Client: The target is the thiol:disulfide interchange protein DsbD N-terminal domain-containing protein from Deinococcus.

Target sequence: MRPLPLLLAPLLLSAGVAGATPLTVEVRFDLHGVLVNRAAPSALTLHGPGRAPLPVRLSGPASVTHPESFGLLLPVRVTLPAAPAGELRLRGPLFVCGLRERVCRRVDLNLPVPVTAGAARVTVTDADLAPRRSLWPGR

Starting minibinder: MKRRIIRFRFFGKPPITLTKDNIKIRRLPFGQWLLTLRNPDTGEEEFFIVPESEAPKLTFDSVVEILKKFGEAEVEDEE

A model of the two together, with the target as the first chain:
């Protein structure tokens, strides 16, 4: 007869030692004046101290009028095994097109992701995707 | 004539010189191009998506037409 409680006890101890409650992070997009190119090499990640960046994969239907861009970016949920010891950030490049612009520009996000009352949520807005000052002479 | 360069001056600013070493062109889906321009003075990069409607083919010589949207630009031969 196998001692079933002994097998469960090691598993329970390992889970307790492995730590905190998983944290679900929600990334939402509230964009009205710009489109995000879906064919360009966007690479958003959740970044926190002492951990490898965790990818945030963009999805949503293509724009009817600009099929190379998302018409709507769906919310993205990413599960972390535990809340990070420090600040969580949403980082990485997006390629952003104005509704009337013919050439799109890269925007490098670096947004804090606040964890408040057990929830982690960040909303990317038009203002977060506004063109930064040019690093070229003349901007 | 040894090589071609692009002289670029954003309005009201000092000119810069771009060579093939400062320009990367990569094909993307939907006939798009990823254009990477490296500032020769700072090393910092700027990235553009150029749609097919703006450039069915994007080459070193035709990058000048994209830059003309932002300032004065011309292709020259350098010894």
């Amino acid at each position: 007869m196998r001692p079933l409680p002994l097998l469960l006890a090691p598993l329970l101890l390992s889970a307790g030692v492995a730590g905190a409650t998983p944290l679900t992070v929600e990334v939402r997009f509230d964009l009205h004046g710009v489109l995000v190119n879906r064919a360009a090499p966007s690479a958003l990640t959740l970044h926190g101290p002492g951990r490898a960046p965790l990818p945030v994969r963009l999805s949503g239907p293509a724009s009817v009028t600009h099929p190379e861009s998302f018409g709507l970016l769906l919310p993205v949920r990413v599960t972390l095994p535990a809340a990070p010891a420090g600040e969580l950030r949403l980082r990485g490049p997006l390629f952003v097109c104005g509704l009337r612009e013919r050439v799109c520009r890269r925007v490098d996000l670096n947004l804090p992701v606040p964890v408040t009352a057990g929830a982690a949520r960040v909303t990317v807005t038009d203002a977060d995707l506004a063109p930064r000052r040019s690093l070229w002479p003349g901007r | 004539m040894k090589r071609r360069i692009i002289r670029f001056r954003f309005f009201g600013k000092p000119p810069i010189t771009l060579t093939k070493d400062n320009i990367k062109i990569r094909r993307l889906p939907f006939g798009q191009w990823l254009l990477t321009l490296r500032n020769p003075d700072t090393g910092e990069e700027e990235f553009f998506i150029v749609p097919e409607s703006e450039a069915p083919k994007l080459t070193f010589d035709s990058v000048v037409e994209i830059l003309k949207k932002f300032g004065e630009a011309e292709v020259e031969d350098e010894e």

Consultant: Every structure here, and every gain, loss or tie in binding, is computed rather than measured.

Client: The binder's Asn39 rests against the target's Trp136. After N39E, is binding predicted to be more or less avid?

Consultant: Apparently neither. Glu39 still touches that tryptophan, which suggests the contact tolerates either an amide or an acid. The starting design remains the template, the design on which mutations are made.

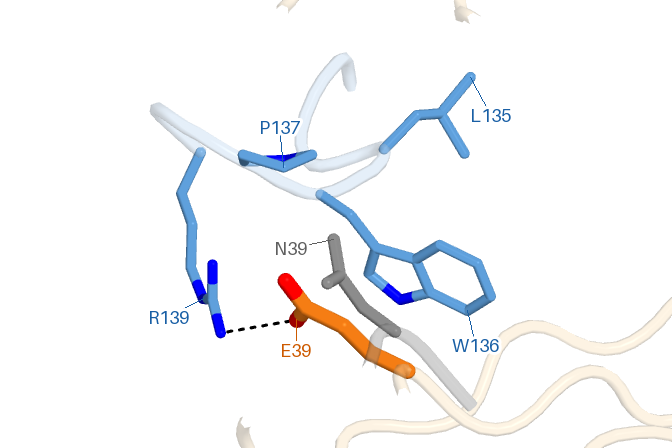
N39E near target Trp136 and Pro137, with the old side chain gray, the new one orange and target residues blue. These views use one predicted model apiece and draw its polar contacts as dashes; only those that persist from model to model count as bonds in the text.

Client: Binder Ile49, on strand 5, touches target Ala40, Phe95 and Cys104, and pairs with the Cys104 backbone. True or false: I49V strengthens modelled binding.

Consultant: True, predicted binding improves greatly. Val49 keeps the backbone hydrogen bond and the contacts with Ala40 and Phe95, but no longer presses on Cys104. Valine suits a strand and is one carbon smaller, so it may fit this hydrophobic spot with less crowding. This variant becomes the template.

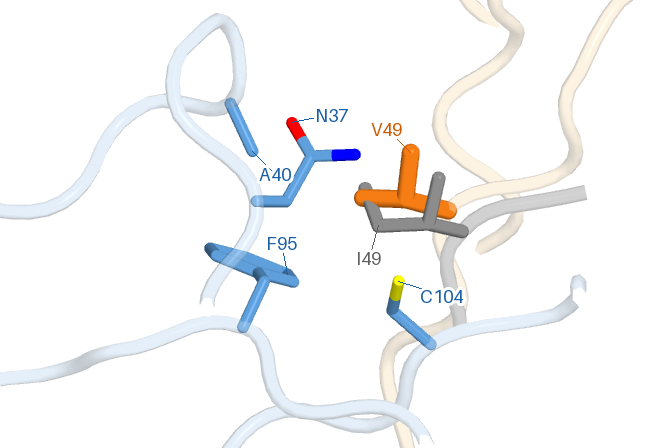
I49V among target Asn37, Ala40, Phe95 and Cys104.

Client: Pro14, in a binder loop, has no lasting contact with the target. Is the P14Y variant predicted to bind less well than the template?

Consultant: Yes, weaker binding is predicted. Tyr14 reaches target Pro137, but binder Phe10 loses target Leu135. Proline's rigidity may help hold this loop in a useful shape.

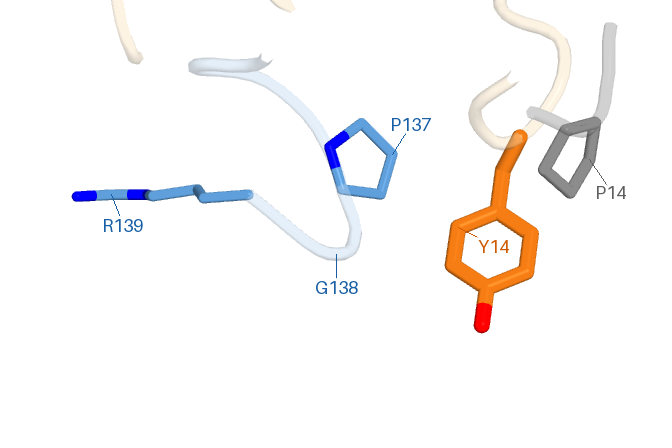
P14Y beside target Pro137, Gly138 and Arg139.

Client: P14S, P29I and E44F come together. Binder Pro14 lacks a steady partner, Pro29 grazes target Ala39, and Glu44 lies against target Trp136, with a backbone hydrogen bond to it. Is binding expected to be weaker or stronger?

Consultant: Much weaker, most likely. The variant cannot be placed reliably on the target, so no contacts explain the drop. Losing both prolines could loosen the binder, or phenylalanine could crowd Trp136, but no single mutation can be blamed.

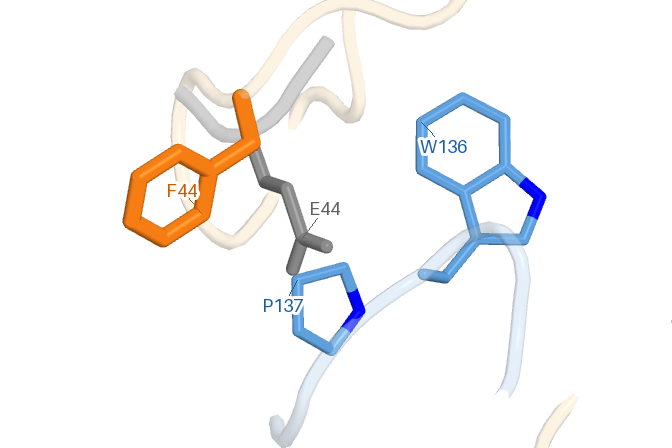
E44F near target Trp136 and Pro137.

Client: Ser53, in a binder loop, only brushes target Arg102. Is the S53P variant expected to retain less affinity than the template?

Consultant: Yes, it is predicted to retain less. Pro53 has no steady partner, and although contacts appear elsewhere, binder Pro51 loses target Val103 and binder Leu28 loses target Pro41. Proline may constrain the loop in a way that shifts the binder's seating.

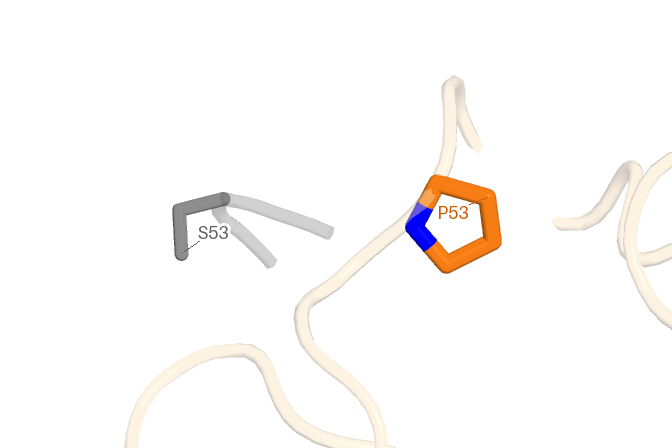
S53P, with the old binder laid onto the new pose and no target residue close enough to draw.

Client: Binder Leu34, on strand 4, leans on target Phe95. After L34M, is computed binding more or less avid?

Consultant: Predicted binding looks unchanged. Met34 keeps Phe95 and adds target Pro41, while binder Glu44 stops packing against target Trp136. Either hydrophobic side chain seems adequate, and the template keeps leucine.

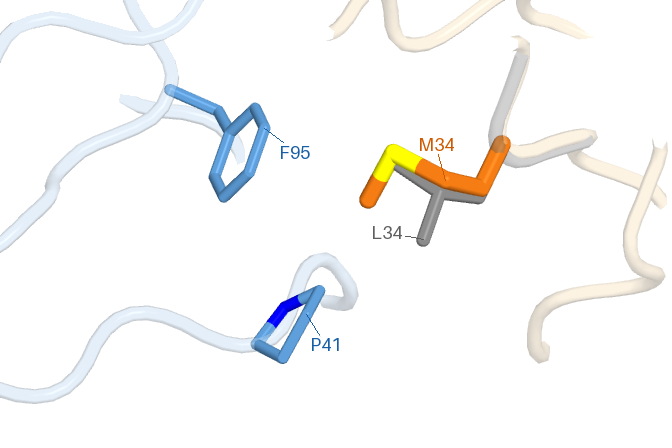
L34M next to target Pro41 and Phe95.

Client: Binder Arg38 and Glu45, on strands 4 and 5, both skim target Trp136. True or false: R38M with E45L strengthens predicted binding.

Consultant: False; modelled binding gets weaker. Both new side chains still only skim Trp136. Amid other shifts, binder Phe8 gains that tryptophan and binder Lys69 loses target Val103. The pair may add hydrophobic surface with little to bury it against, though their effects cannot be separated.

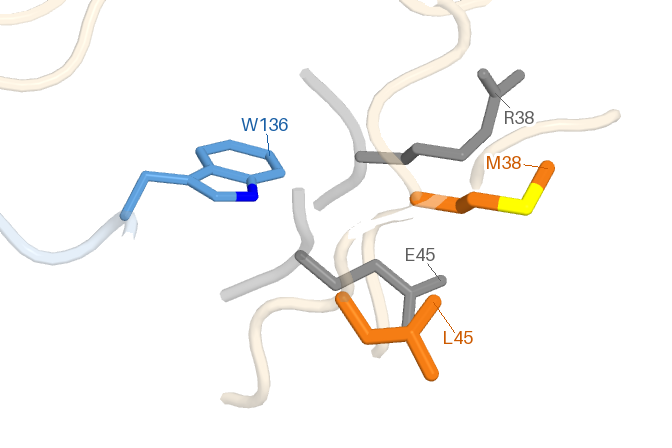
R38M and E45L with target Trp136.

Client: On the binder's helix, Asp61 makes no steady target contact and Lys69 touches target Val103. Would one anticipate poorer predicted binding with D61E and K69M?

Consultant: No, better binding is expected. Glu61 still has no partner, while Met69 meets both Val103 and target Arg102. Methionine plausibly suits the valine and the arginine's hydrocarbon stem, and it removes a positive charge near that arginine, although D61E may contribute too. Both mutations enter the template.

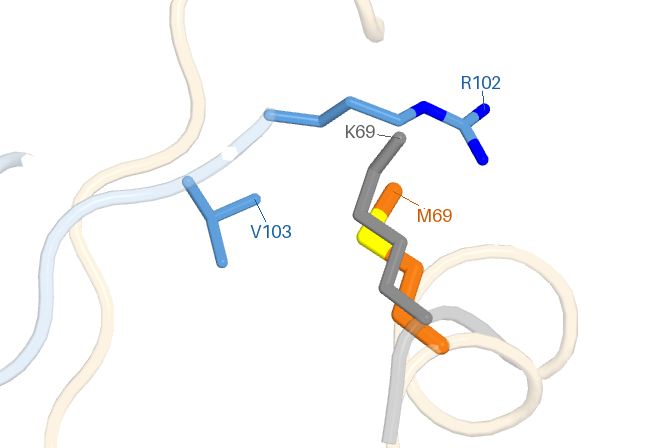
K69M beside target Arg102 and Val103.

Client: Binder Lys13 hydrogen-bonds to target Ser134 and touches Pro137. Binder Phe47 lies against target Phe95 and Arg106, pairing with the latter's backbone. Would K13F with F47L be expected to bind weaker or stronger?

Consultant: Probably neither; the predictions are roughly equal. Phe13 trades the lysine's contacts for target Gly138, and Leu47 keeps the same partners and backbone bond. An aromatic ring seems optional at binder position 47. The template is unchanged.

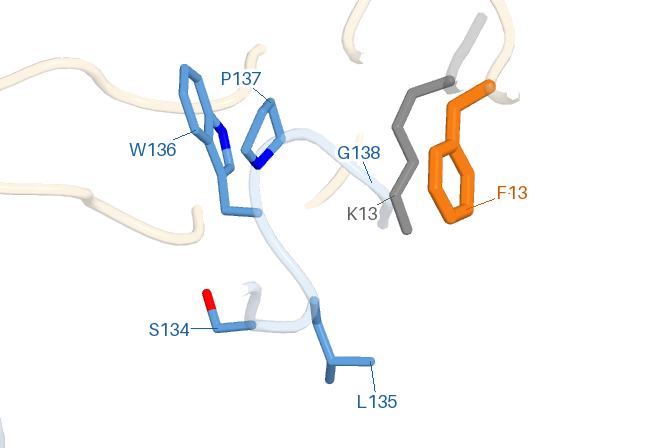
K13F along the target stretch from Ser134 to Gly138.

Client: Binder Leu37 contacts target Trp136, Glu45 grazes it, and Phe47 meets target Phe95 and Arg106. Does a variant with L37M, E45K and F47W retain less predicted affinity?

Consultant: No, it is computed to hold more. Met37 and Lys45 meet Trp136 much as before, and Trp47 keeps both partners but loses the backbone bond. Elsewhere some contacts go, while binder Phe8, Phe48 and Phe70 gain target Trp136, Val103 and Leu135, respectively. Better hydrophobic packing overall may be the reason, with no mutation isolated. All three join the template.

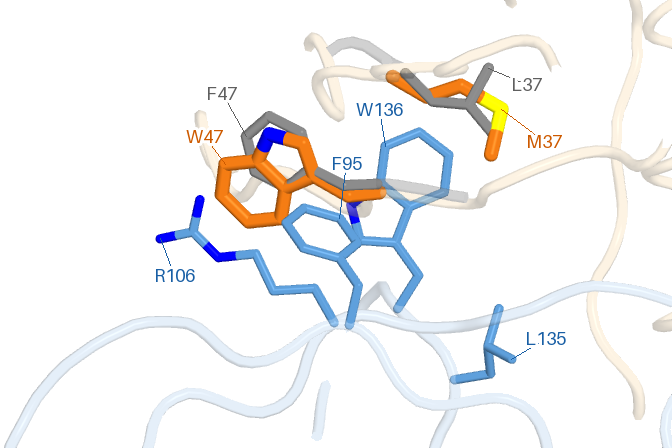
F47W and L37M with target Phe95, Arg106, Leu135 and Trp136.

Client: Binder Met37 touches target Trp136, and Pro51, in the loop after strand 5, touches target Val103. After M37L and P51I, is modelled binding more or less avid?

Consultant: Far less avid, by prediction. Leu37 keeps Trp136. Ile51 leaves Val103 for target Glu68, Arg102 and Cys104, and forms a backbone bond with Arg102. However, binder Phe30, Phe48 and Glu54 stop packing against target Pro67, Leu135 and Arg102, respectively. The local gains may come at the cost of the wider fit, though M37L could share the blame.

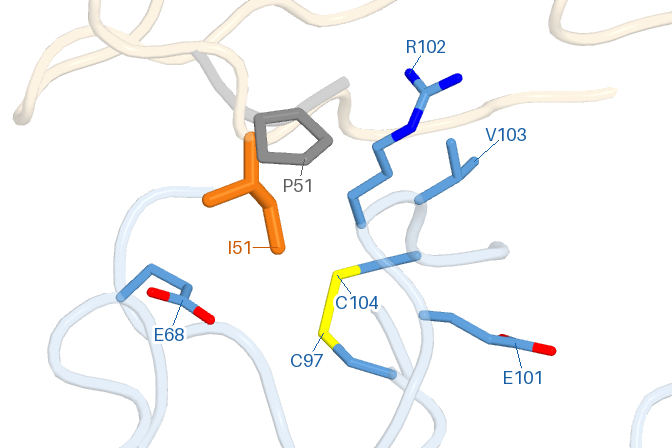
P51I amid target Glu68, Arg102, Val103 and Cys104.

Client: Binder Trp47 rests on target Phe95 and Arg106, while Ile66, on the helix, just reaches target Val103. True or false: W47Q with I66V strengthens computed binding.

Consultant: False; predicted binding is essentially unchanged. Gln47 keeps both partners, restores the backbone bond and adds a further hydrogen bond to Arg106, while Val66 stays marginal. Polar bonding may make up for the lost ring surface. Neither mutation is kept.

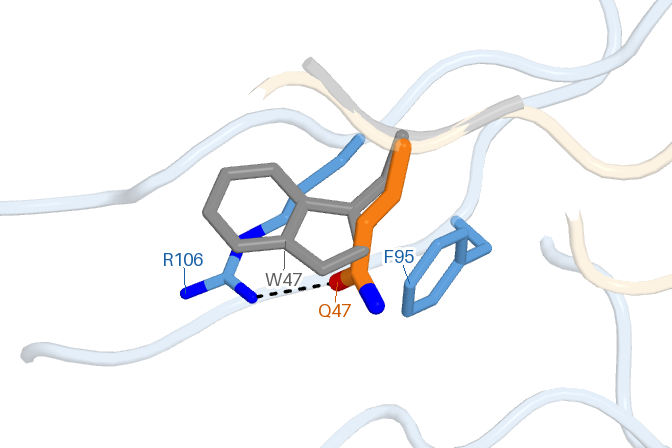
W47Q with target Phe95 and Arg106.

Client: Binder Phe10, Asn39 and Pro51 touch target Leu135, Trp136 and Val103, respectively. Would one anticipate poorer modelled binding with F10K, N39D and P51I?

Consultant: Yes, much weaker binding is predicted. Lys10 hydrogen-bonds to target Ser134 and the neighbouring backbone, Asp39 forms a salt bridge with target Arg139, and Ile51 again leaves Val103 and bonds to target Arg102. Binder Phe30 again loses target Pro67. P51I is the mutation shared with the previous large drop, and the new polar contacts apparently cannot offset the harm.

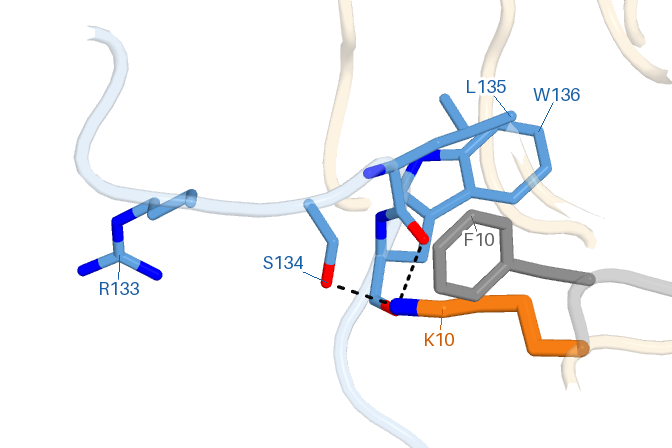
F10K near target Ser134, Leu135 and Trp136.

Client: With binder Phe10 on target Leu135, and binder Trp47 on target Phe95 and Arg106, would F10K plus W47Q be predicted to bind weaker or stronger?

Consultant: Roughly equal binding is expected, and the template stands. Lys10 again hydrogen-bonds along the target loop, and Gln47 bonds to Arg106. F10K seems tolerable in this pairing, which points to P51I or N39D for the preceding loss.

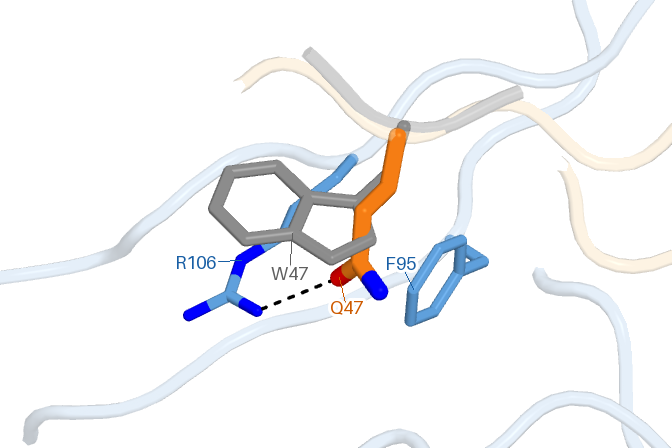
W47Q beside target Phe95 and Arg106.

Client: Binder Lys13 hydrogen-bonds to target Ser134, while Asn39 and Pro51 touch target Trp136 and Val103. Does a variant with K13Y, N39D and P51I retain less computed affinity?

Consultant: Yes, far less is predicted. Tyr13 touches Ser134 without the hydrogen bond, Asp39 stays on Trp136, and Ile51 again swaps Val103 for target Glu68, Arg102 and Cys104. Binder Phe30 loses target Pro67 and Glu68. The recurring pattern suggests that Pro51 helps seat this part of the binder, although P51I never appears alone.

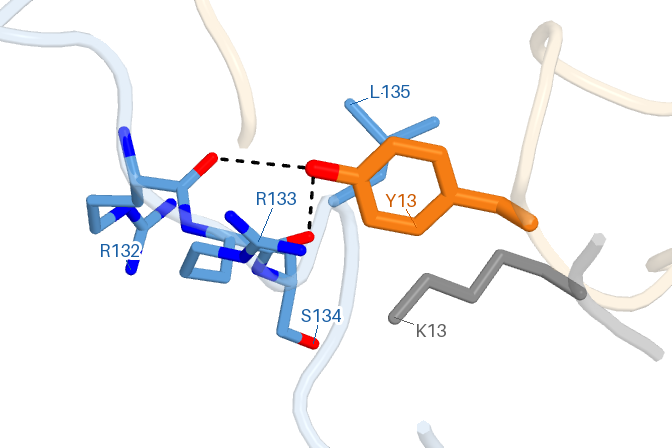
K13Y near target Arg133, Ser134 and Leu135, with the old binder laid onto the new pose.

Client: Binder Phe8, on strand 1, sits against target Trp136. After F8Y, is predicted binding more or less avid?

Consultant: Far less avid, the prediction suggests. No dependable arrangement of the complex emerges, so the cause is uncertain. Tyrosine adds only a hydroxyl, which might be hard to accommodate in the binder's core or in the hydrophobic cluster around Trp136.

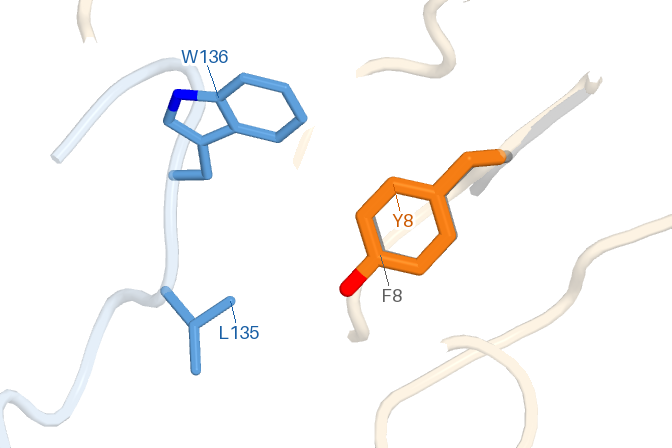
F8Y near target Leu135 and Trp136, with the variant laid onto the earlier design's pose.

Client: Which design comes out best overall?

Consultant: The template carrying L37M, E45K, F47W, I49V, D61E and K69M. It is predicted to bind far better than the start, with a confidently modelled interface.

Its sequence: MKRRIIRFRFFGKPPITLTKDNIKIRRLPFGQWLLTMRNPDTGEKEWFVVPESEAPKLTFESVVEILKMFGEAEVEDEE

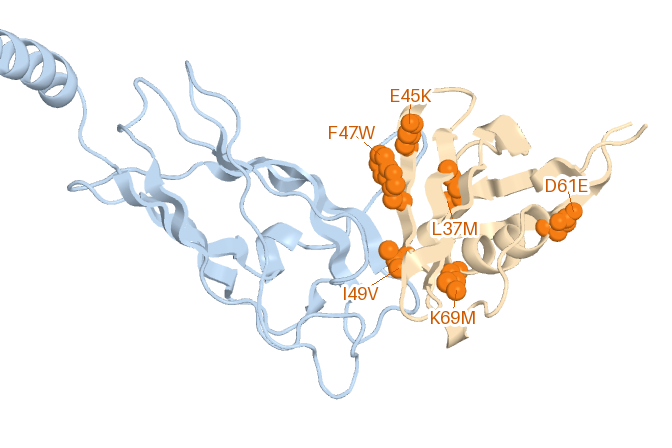
The whole final complex, with the target pale blue, the binder pale orange and side chains that differ from the start as orange spheres.

Client: What does this target want from a binder?

Consultant: The predictions favor a strand paired with the backbone of target Cys104, with valine preferred to isoleucine at binder position 49. Nearby, target Phe95 is accommodating: binder position 34 accepts leucine or methionine, and position 47 keeps its contact as an aromatic residue, leucine or glutamine.

They also favor a hydrophobic cradle for target Leu135 and Trp136, formed by binder Phe8, Phe10, Ile16, Leu18, Met37, Phe48 and Phe70. Binder Pro51 and Met69 cover target Val103, and binder Phe30 lies against target Pro67 and Glu68. Acidic residues at binder positions 46 and 54 form salt bridges with target Arg132 and Arg102.

The predictions argue against tyrosine at binder position 8 or 14, proline at 53, the R38M and E45L pair, the P14S, P29I and E44F combination, and probably isoleucine at 51. They favor preserving the overall fit, since extra local contacts often come with unchanged or weaker predicted binding.